The starting design is a 90-residue minibinder that rests its first and fourth helices against acylphosphatase from Gammaproteobacteria. All structures and the effects of sequence changes are inferred from computed models rather than measured.

Target sequence: MQKKAINCIVSGRVQGVGFRMSTSQQCKLLGLKGWVRNLDNGNVEVYVCGDQNLLIQIHKWLLHGPSLAKVINVECVNTDYQEYEDFSIR

Starting design: MSKEEKARKMANEILIVLFDVLVDIKDKKIYKSLEKINKEFLKAKNREEYVYLTKEAIKLLIKLLEKYPGNEDVELVKDTINMYKEKYKQ

Computed backbone of the complex, before any changes:
Amino acid sequence: MQKKAINCIVSGRVQGVGFRMSTSQQCKLLGLKGWVRNLDNGNVEVYVCGDQNLLIQIHKWLLHGPSLAKVINVECVNTDYQEYEDFSIR
Amino acid sequence: MSKEEKARKMANEILIVLFDVLVDIKDKKIYKSLEKINKEFLKAKNREEYVYLTKEAIKLLIKLLEKYPGNEDVELVKDTINMYKEKYKQ
Repeated sequence: MQKKAINCIVSGRVQGVGFRMSTSQQCKLLGLKGWVRNLDNGNVEVYVCGDQNLLIQIHKWLLHGPSLAKVINVECVNTDYQEYEDFSIR
Repeated sequence: MSKEEKARKMANEILIVLFDVLVDIKDKKIYKSLEKINKEFLKAKNREEYVYLTKEAIKLLIKLLEKYPGNEDVELVKDTINMYKEKYKQ
């Protein structure tokens, strides 16, 4: 099992549509840890760590988000793994 | 999709969006009211119950709009909830 981390910037109509709460629910279902937050520029930032295969799954989910999100772009980069106990909304 | 499933999905998505905005608003009374609605949602079994709970959730949106006039996040949530009402129109 490989534990990795990615940091993703999600752009589009992604605030005010339940994106943070939905991301948290997806990550908890997959056993992924980290956090999600709204950025002042209207984007959503997600840090997620865990099993590499599950990171691929959450990355694919972020391309669509919750049903009324209009995701234009998801830019994820590999980053340093940090230990988190859960997944939080900031 | 059945009328019952449409009603359930609409109620669920509205609850998610309201919980999401309350992360930022931090209104304890409205949050507790939303938690009560969510507990009843988890027990609900039919279309009539989902429709009732949706109406109760919209009353909380109205309280948010009255209590936080001009709040951009609450206005976005209002627009999103109106879109869900159109999406699941029966």

On binder helix 1, Asp20 lies against target Gly18, Arg20 and Met21, and both it and Asp24 form salt bridges with that arginine. Binder Ile16, Val17, Phe19 and Val23 supply nonpolar contacts around them. On helix 4, Thr80 hydrogen-bonds to the backbone of target Gly16, and Tyr84 meets target Leu68. Binder Glu13 and Lys87 both hydrogen-bond to target Ser67.

## Variant 1: Asp20Pro

With Asp20Pro in binder helix 1, predicted affinity falls sharply. The aspartate pairs with target Arg20 and hydrogen-bonds to the backbone of target Arg20 and Met21. Proline offers neither interaction and tends to distort helices, which may explain why the variant has no reliable placement.

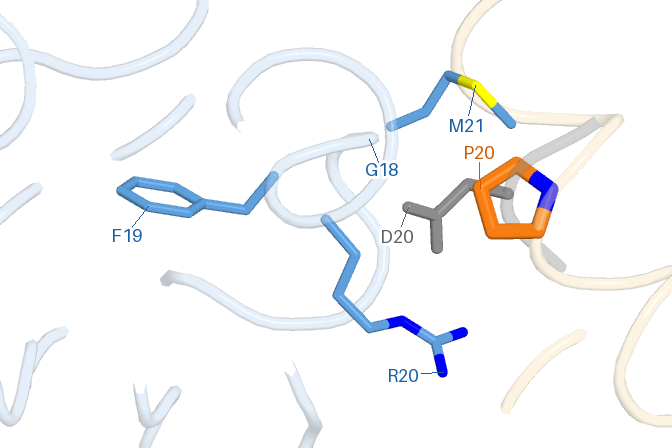
Asp20Pro laid onto the earlier pose, with the old side chain gray, the new one orange, and target Gly18, Phe19, Arg20 and Met21 blue. The close-ups each come from a single predicted structure, whose polar contacts are dashed; the discussion ignores those that don't recur across predictions.

## Variant 2: Asp24His

One turn along the binder helix, Asp24His makes predicted affinity fall steeply. A mostly neutral histidine is a poor substitute in the salt bridge to target Arg20, and the binding mode becomes uncertain. The arginine appears to favor a second acidic partner.

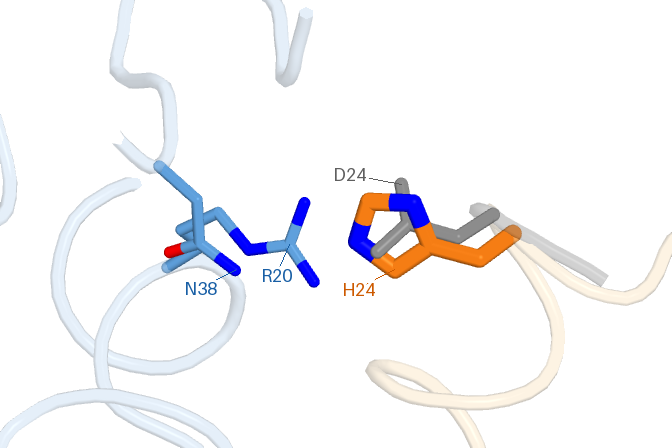
Asp24His beside target Arg20 and Asn38.

## Variant 3: Glu13Ile

The helix 1 replacement Glu13Ile brings a large fall in predicted affinity. Isoleucine cannot reproduce the glutamate's hydrogen bond to target Ser67, a plausible reason why no dependable complex emerges.

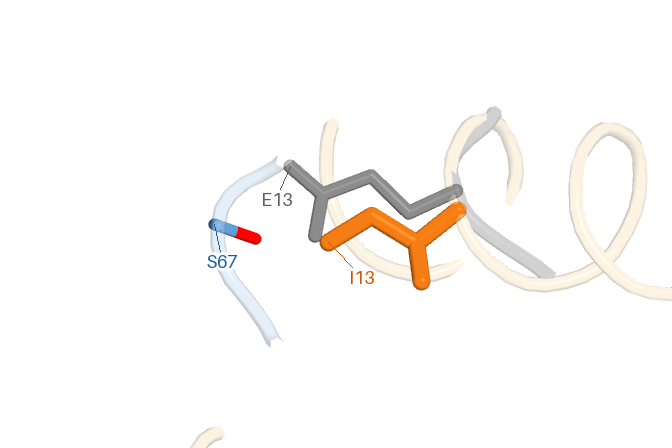
Glu13Ile near target Ser67.

## Variant 4: Val23Tyr

Val23Tyr puts an aromatic ring on binder helix 1, and predicted affinity falls far below the baseline. Valine sits against target Ile89, where tyrosine may be too bulky, although the variant's position is too uncertain to show this.

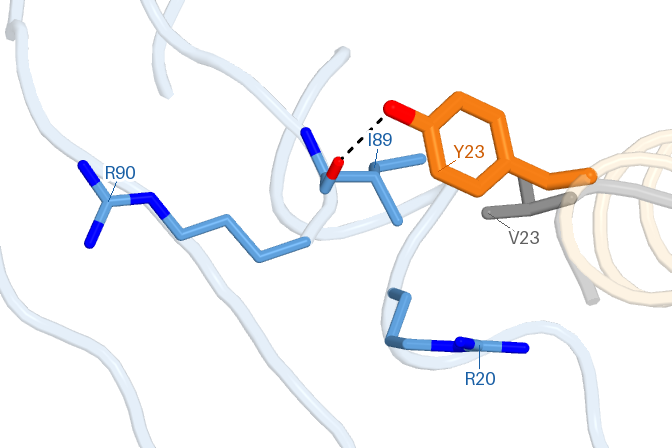
Val23Tyr with target Arg20, Ile89 and Arg90.

## Variant 5: Val23Trp

When the same binder position takes Val23Trp, predicted affinity falls heavily. The valine's contact with target Ile89 gives way to an unresolved binding mode, again suggesting that a compact side chain fits better.

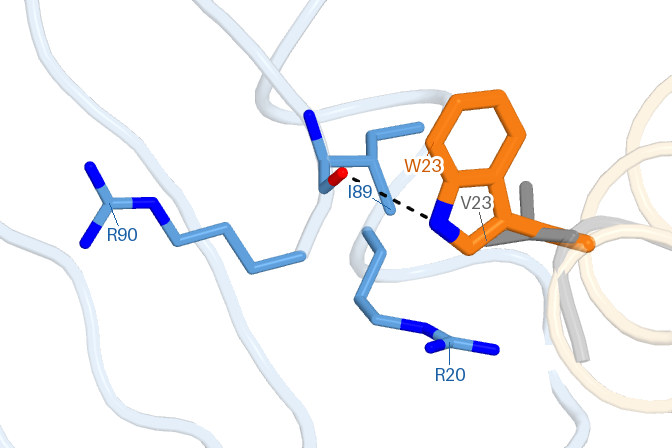
Val23Trp with target Arg20, Ile89 and Arg90.

## Variant 6: Phe19Leu

With Phe19Leu in binder helix 1, predicted affinity rises, and this variant becomes the baseline. Both side chains touch target Met21, so the contacts alone do not explain the gain. Leucine may fit the methionine more comfortably or better support the helix.

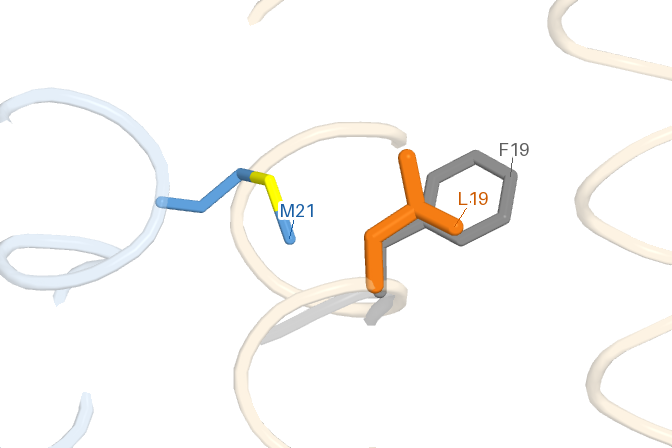
Phe19Leu next to target Met21.

## Variant 7: Val17Ser

Val17Ser, also in binder helix 1, produces a steep fall in predicted affinity. The binder's valine lies against the target's own Val17, in a loop. Small, polar serine probably covers that nonpolar surface poorly, and the complex cannot be modelled with confidence.

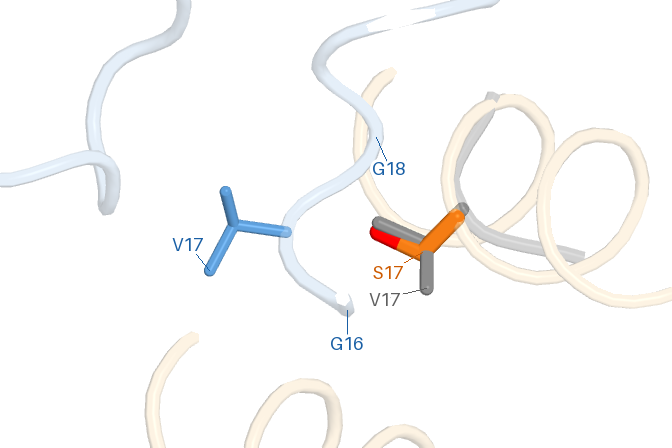
Binder Val17Ser opposite target Gly16, Val17 and Gly18.

## Variant 8: Ile16His

Ile16His in binder helix 1 leaves predicted affinity about level and is not carried forward. Isoleucine contacts target Gly18, Met21 and Gln25, whereas histidine trades Gly18 for target Ser22 and hydrogen-bonds to Ser22 and Gln25. Elsewhere, binder Asp20 stops packing against target Met21, and binder Lys87 loses its bond to target Ser67. The gains and losses seem to cancel.

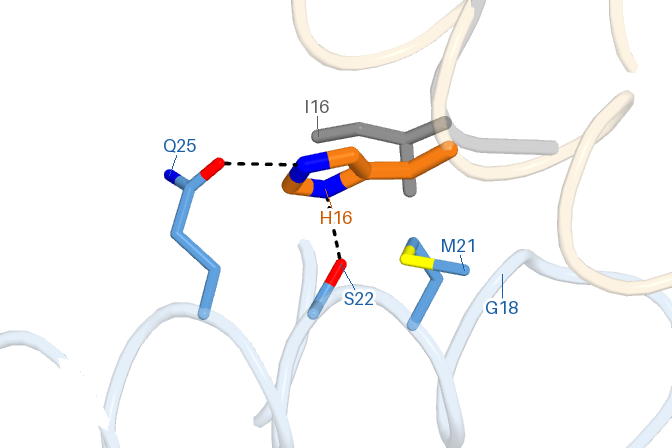
Ile16His among target Gly18, Met21, Ser22 and Gln25.

## Variant 9: Glu4Leu and Val74Ile

Glu4Leu in binder helix 1 comes together with Val74Ile in helix 4. Predicted affinity rises, and both enter the baseline. Neither position has a consistent target contact before or after, although binder Glu13 gains contact with target Leu68 and binder Lys87 loses its bond to target Ser67. The effect may be indirect, and neither replacement can be credited alone.

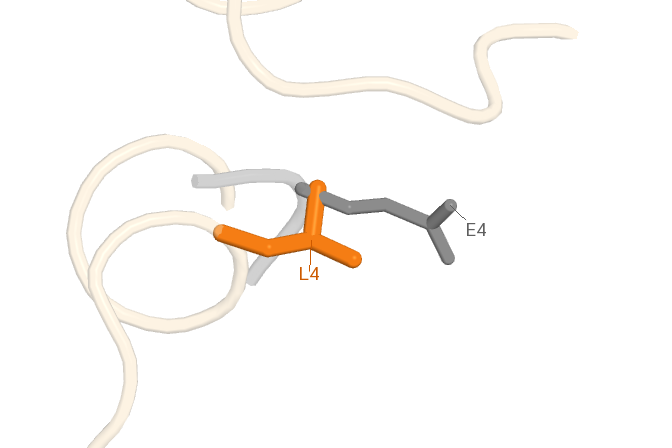
Glu4Leu, with no target residue near enough to be drawn.

## Variant 10: Tyr84Leu

Tyr84Leu on binder helix 4 gives a rise in predicted affinity and is kept. Leucine preserves the contact with target Leu68, while binder Lys87 regains its hydrogen bond to target Ser67 and binder Glu13 ceases to touch Leu68. A smaller aliphatic side chain may let the helix settle better against this loop.

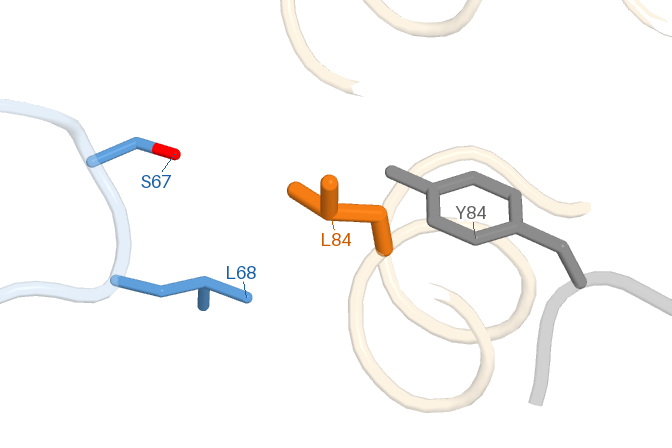
Tyr84Leu near target Ser67 and Leu68, with the old binder laid onto the new pose.

## Variant 11: Leu76Asp and Val77Ala

With Leu76Asp and Val77Ala in binder helix 4, predicted affinity falls. Leucine rests on target Gly16, which aspartate only grazes, and alanine loses the valine's faint contact with the same glycine. Binder Val17 and Thr80 also stop packing against target Val17. Thinner nonpolar cover over this loop is a likely cause, though the two replacements are not separated.

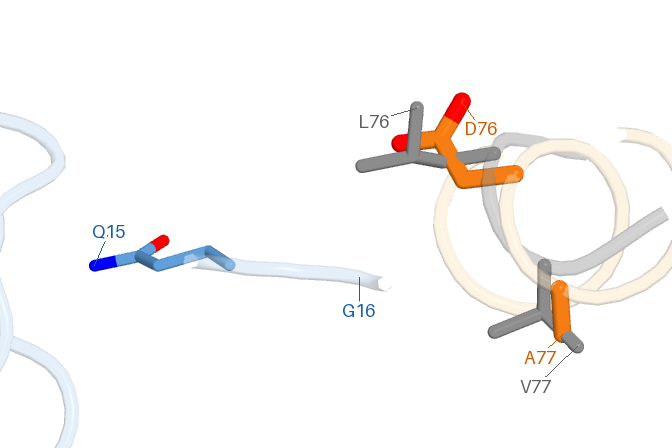
Leu76Asp and Val77Ala beside target Gln15 and Gly16.

## Variant 12: Asp20Phe and Val77Trp

Combining Asp20Phe in binder helix 1 with Val77Trp in helix 4 makes predicted affinity fall sharply. No trustworthy arrangement emerges. Phenylalanine removes the carboxylate that engages target Arg20 and the adjoining backbone, while tryptophan adds bulk where valine just brushes target Gly16. Either change could be responsible.

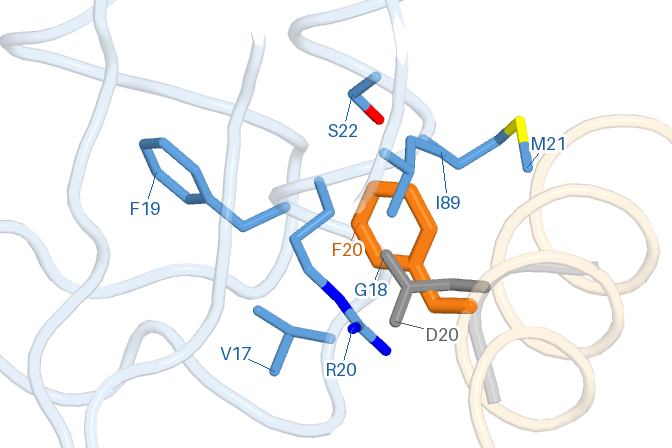
Asp20Phe laid onto the earlier pose, with target Val17 through Ser22 and Ile89.

## Variant 13: Ile16Asn

After Ile16Asn in binder helix 1, predicted affinity falls. Asparagine still touches target Met21 and adds hydrogen bonds to target Ser22 and Gln25, but gives up the packing against target Gly18 and Gln25. Binder Asn12 gains a bond to Gln25, binder Val23 reaches target Arg20, and binder Lys87 touches target Ser67 without bonding to it. The new contacts apparently do not repay the lost ones.

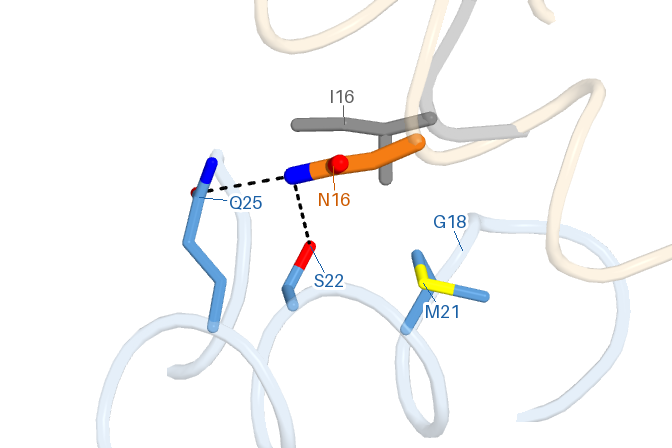
Ile16Asn among target Gly18, Met21, Ser22 and Gln25.

## Variant 14: Leu19Val

Leu19Val shortens a side chain on binder helix 1, and predicted affinity falls. Contact with target Met21 persists, leaving the cause unclear. Valine has less reach and suits helices less well, so leucine may offer the best balance of the three residues seen here.

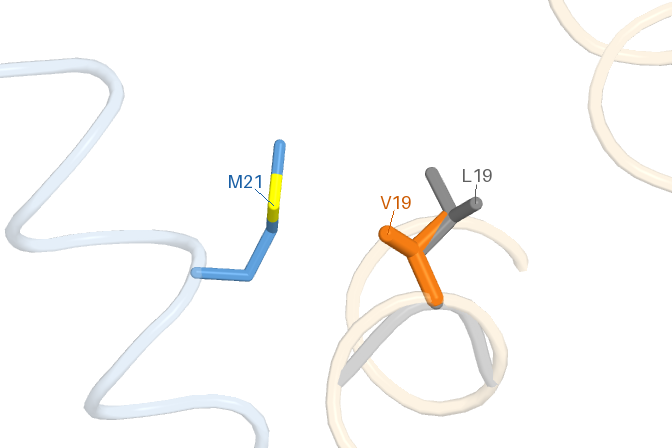
Leu19Val next to target Met21.

## Variant 15: Leu84Phe

Leu84Phe on binder helix 4 leads to a fall in predicted affinity. Phenylalanine still meets target Leu68, but binder Lys87 loses its hydrogen bond to target Ser67. Since tyrosine also trails leucine, the drawback is probably the ring itself rather than tyrosine's hydroxyl.

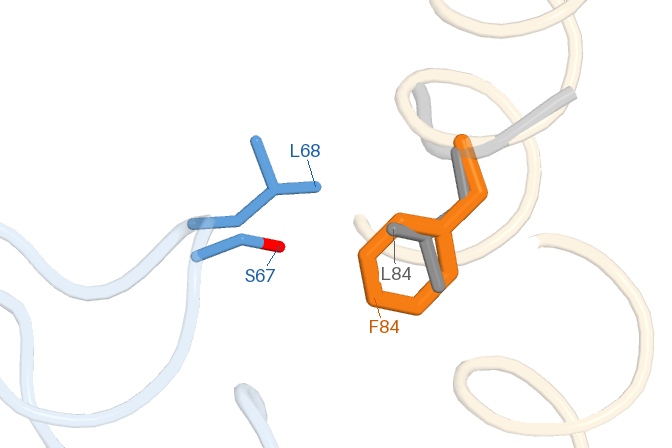
Leu84Phe near target Ser67 and Leu68.

## Variant 16: Val23Phe and Leu76Arg

For Val23Phe in binder helix 1 paired with Leu76Arg in helix 4, predicted affinity falls. Phenylalanine keeps the contact with target Ile89 and adds target Met21, while arginine only skims target Gln15 and Gly16 in place of leucine's firmer contact with Gly16. Bulk at position 23 and looser packing at 76 both fit earlier results, but their shares are unknown.

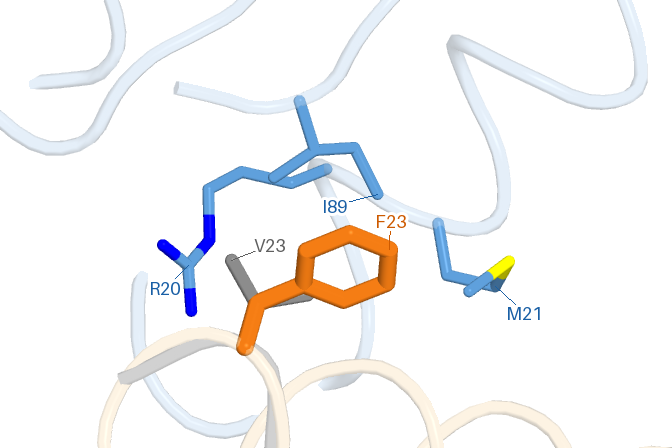
Val23Phe with target Arg20, Met21 and Ile89.

## Variant 17: Ile16Glu

Ile16Glu places a charge on binder helix 1, and predicted affinity falls a long way. Glutamate touches target Met21 and hydrogen-bonds to target Ser22, but no longer packs against target Gly18 or Gln25. The cost of partly burying a charge may explain why it fares worse than histidine or asparagine.

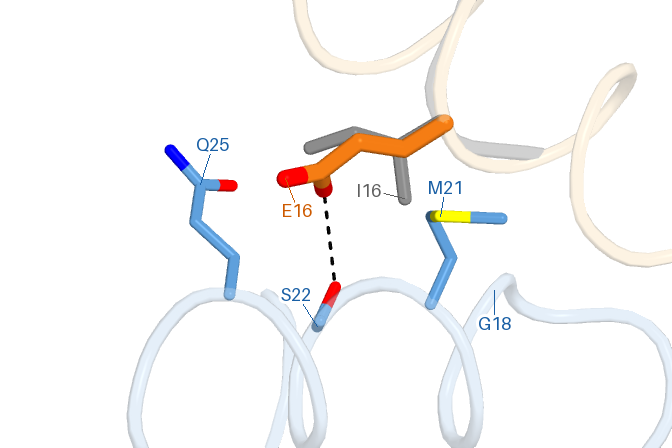
Ile16Glu among target Gly18, Met21, Ser22 and Gln25.

## The resulting design

The best design is variant 10, which carries Glu4Leu, Phe19Leu, Val74Ile and Tyr84Leu. Its predicted affinity is far above that of the start, and its interface is modelled with confidence.

Final design: MSKLEKARKMANEILIVLLDVLVDIKDKKIYKSLEKINKEFLKAKNREEYVYLTKEAIKLLIKLLEKYPGNEDIELVKDTINMLKEKYKQ

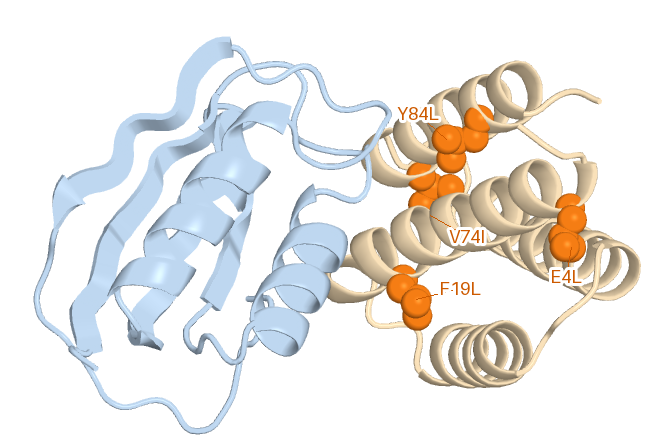
The whole final complex, with the target pale blue, the binder pale orange and side chains that differ from the start as orange spheres.

## What the target wants

The predictions favor aspartates at binder positions 20 and 24 facing target Arg20, with Asp20 also bonding to the target backbone. They favor a hydrogen-bonding glutamate at 13 for target Ser67. Binder Lys87 shares that serine, although predicted affinity can rise without its bond.

Around these polar contacts, the models prefer aliphatic side chains of moderate size: binder Ile16 and Leu19 on target Met21, Val17 on target Val17, Val23 on target Ile89, and Leu84 on target Leu68. Histidine is tolerated at 16. Support for binder Leu76 on target Gly16, and for Leu4 and Ile74 outside the interface, comes only from paired replacements. Binder Thr80 and Met83 also contact the target but are untested.

The predictions argue against removing the three acids, placing aromatic rings at binder positions 19, 23 or 84, shortening 19 to valine, or using serine at 17. They also disfavor asparagine or glutamate at 16, where added hydrogen bonds come at the expense of packing.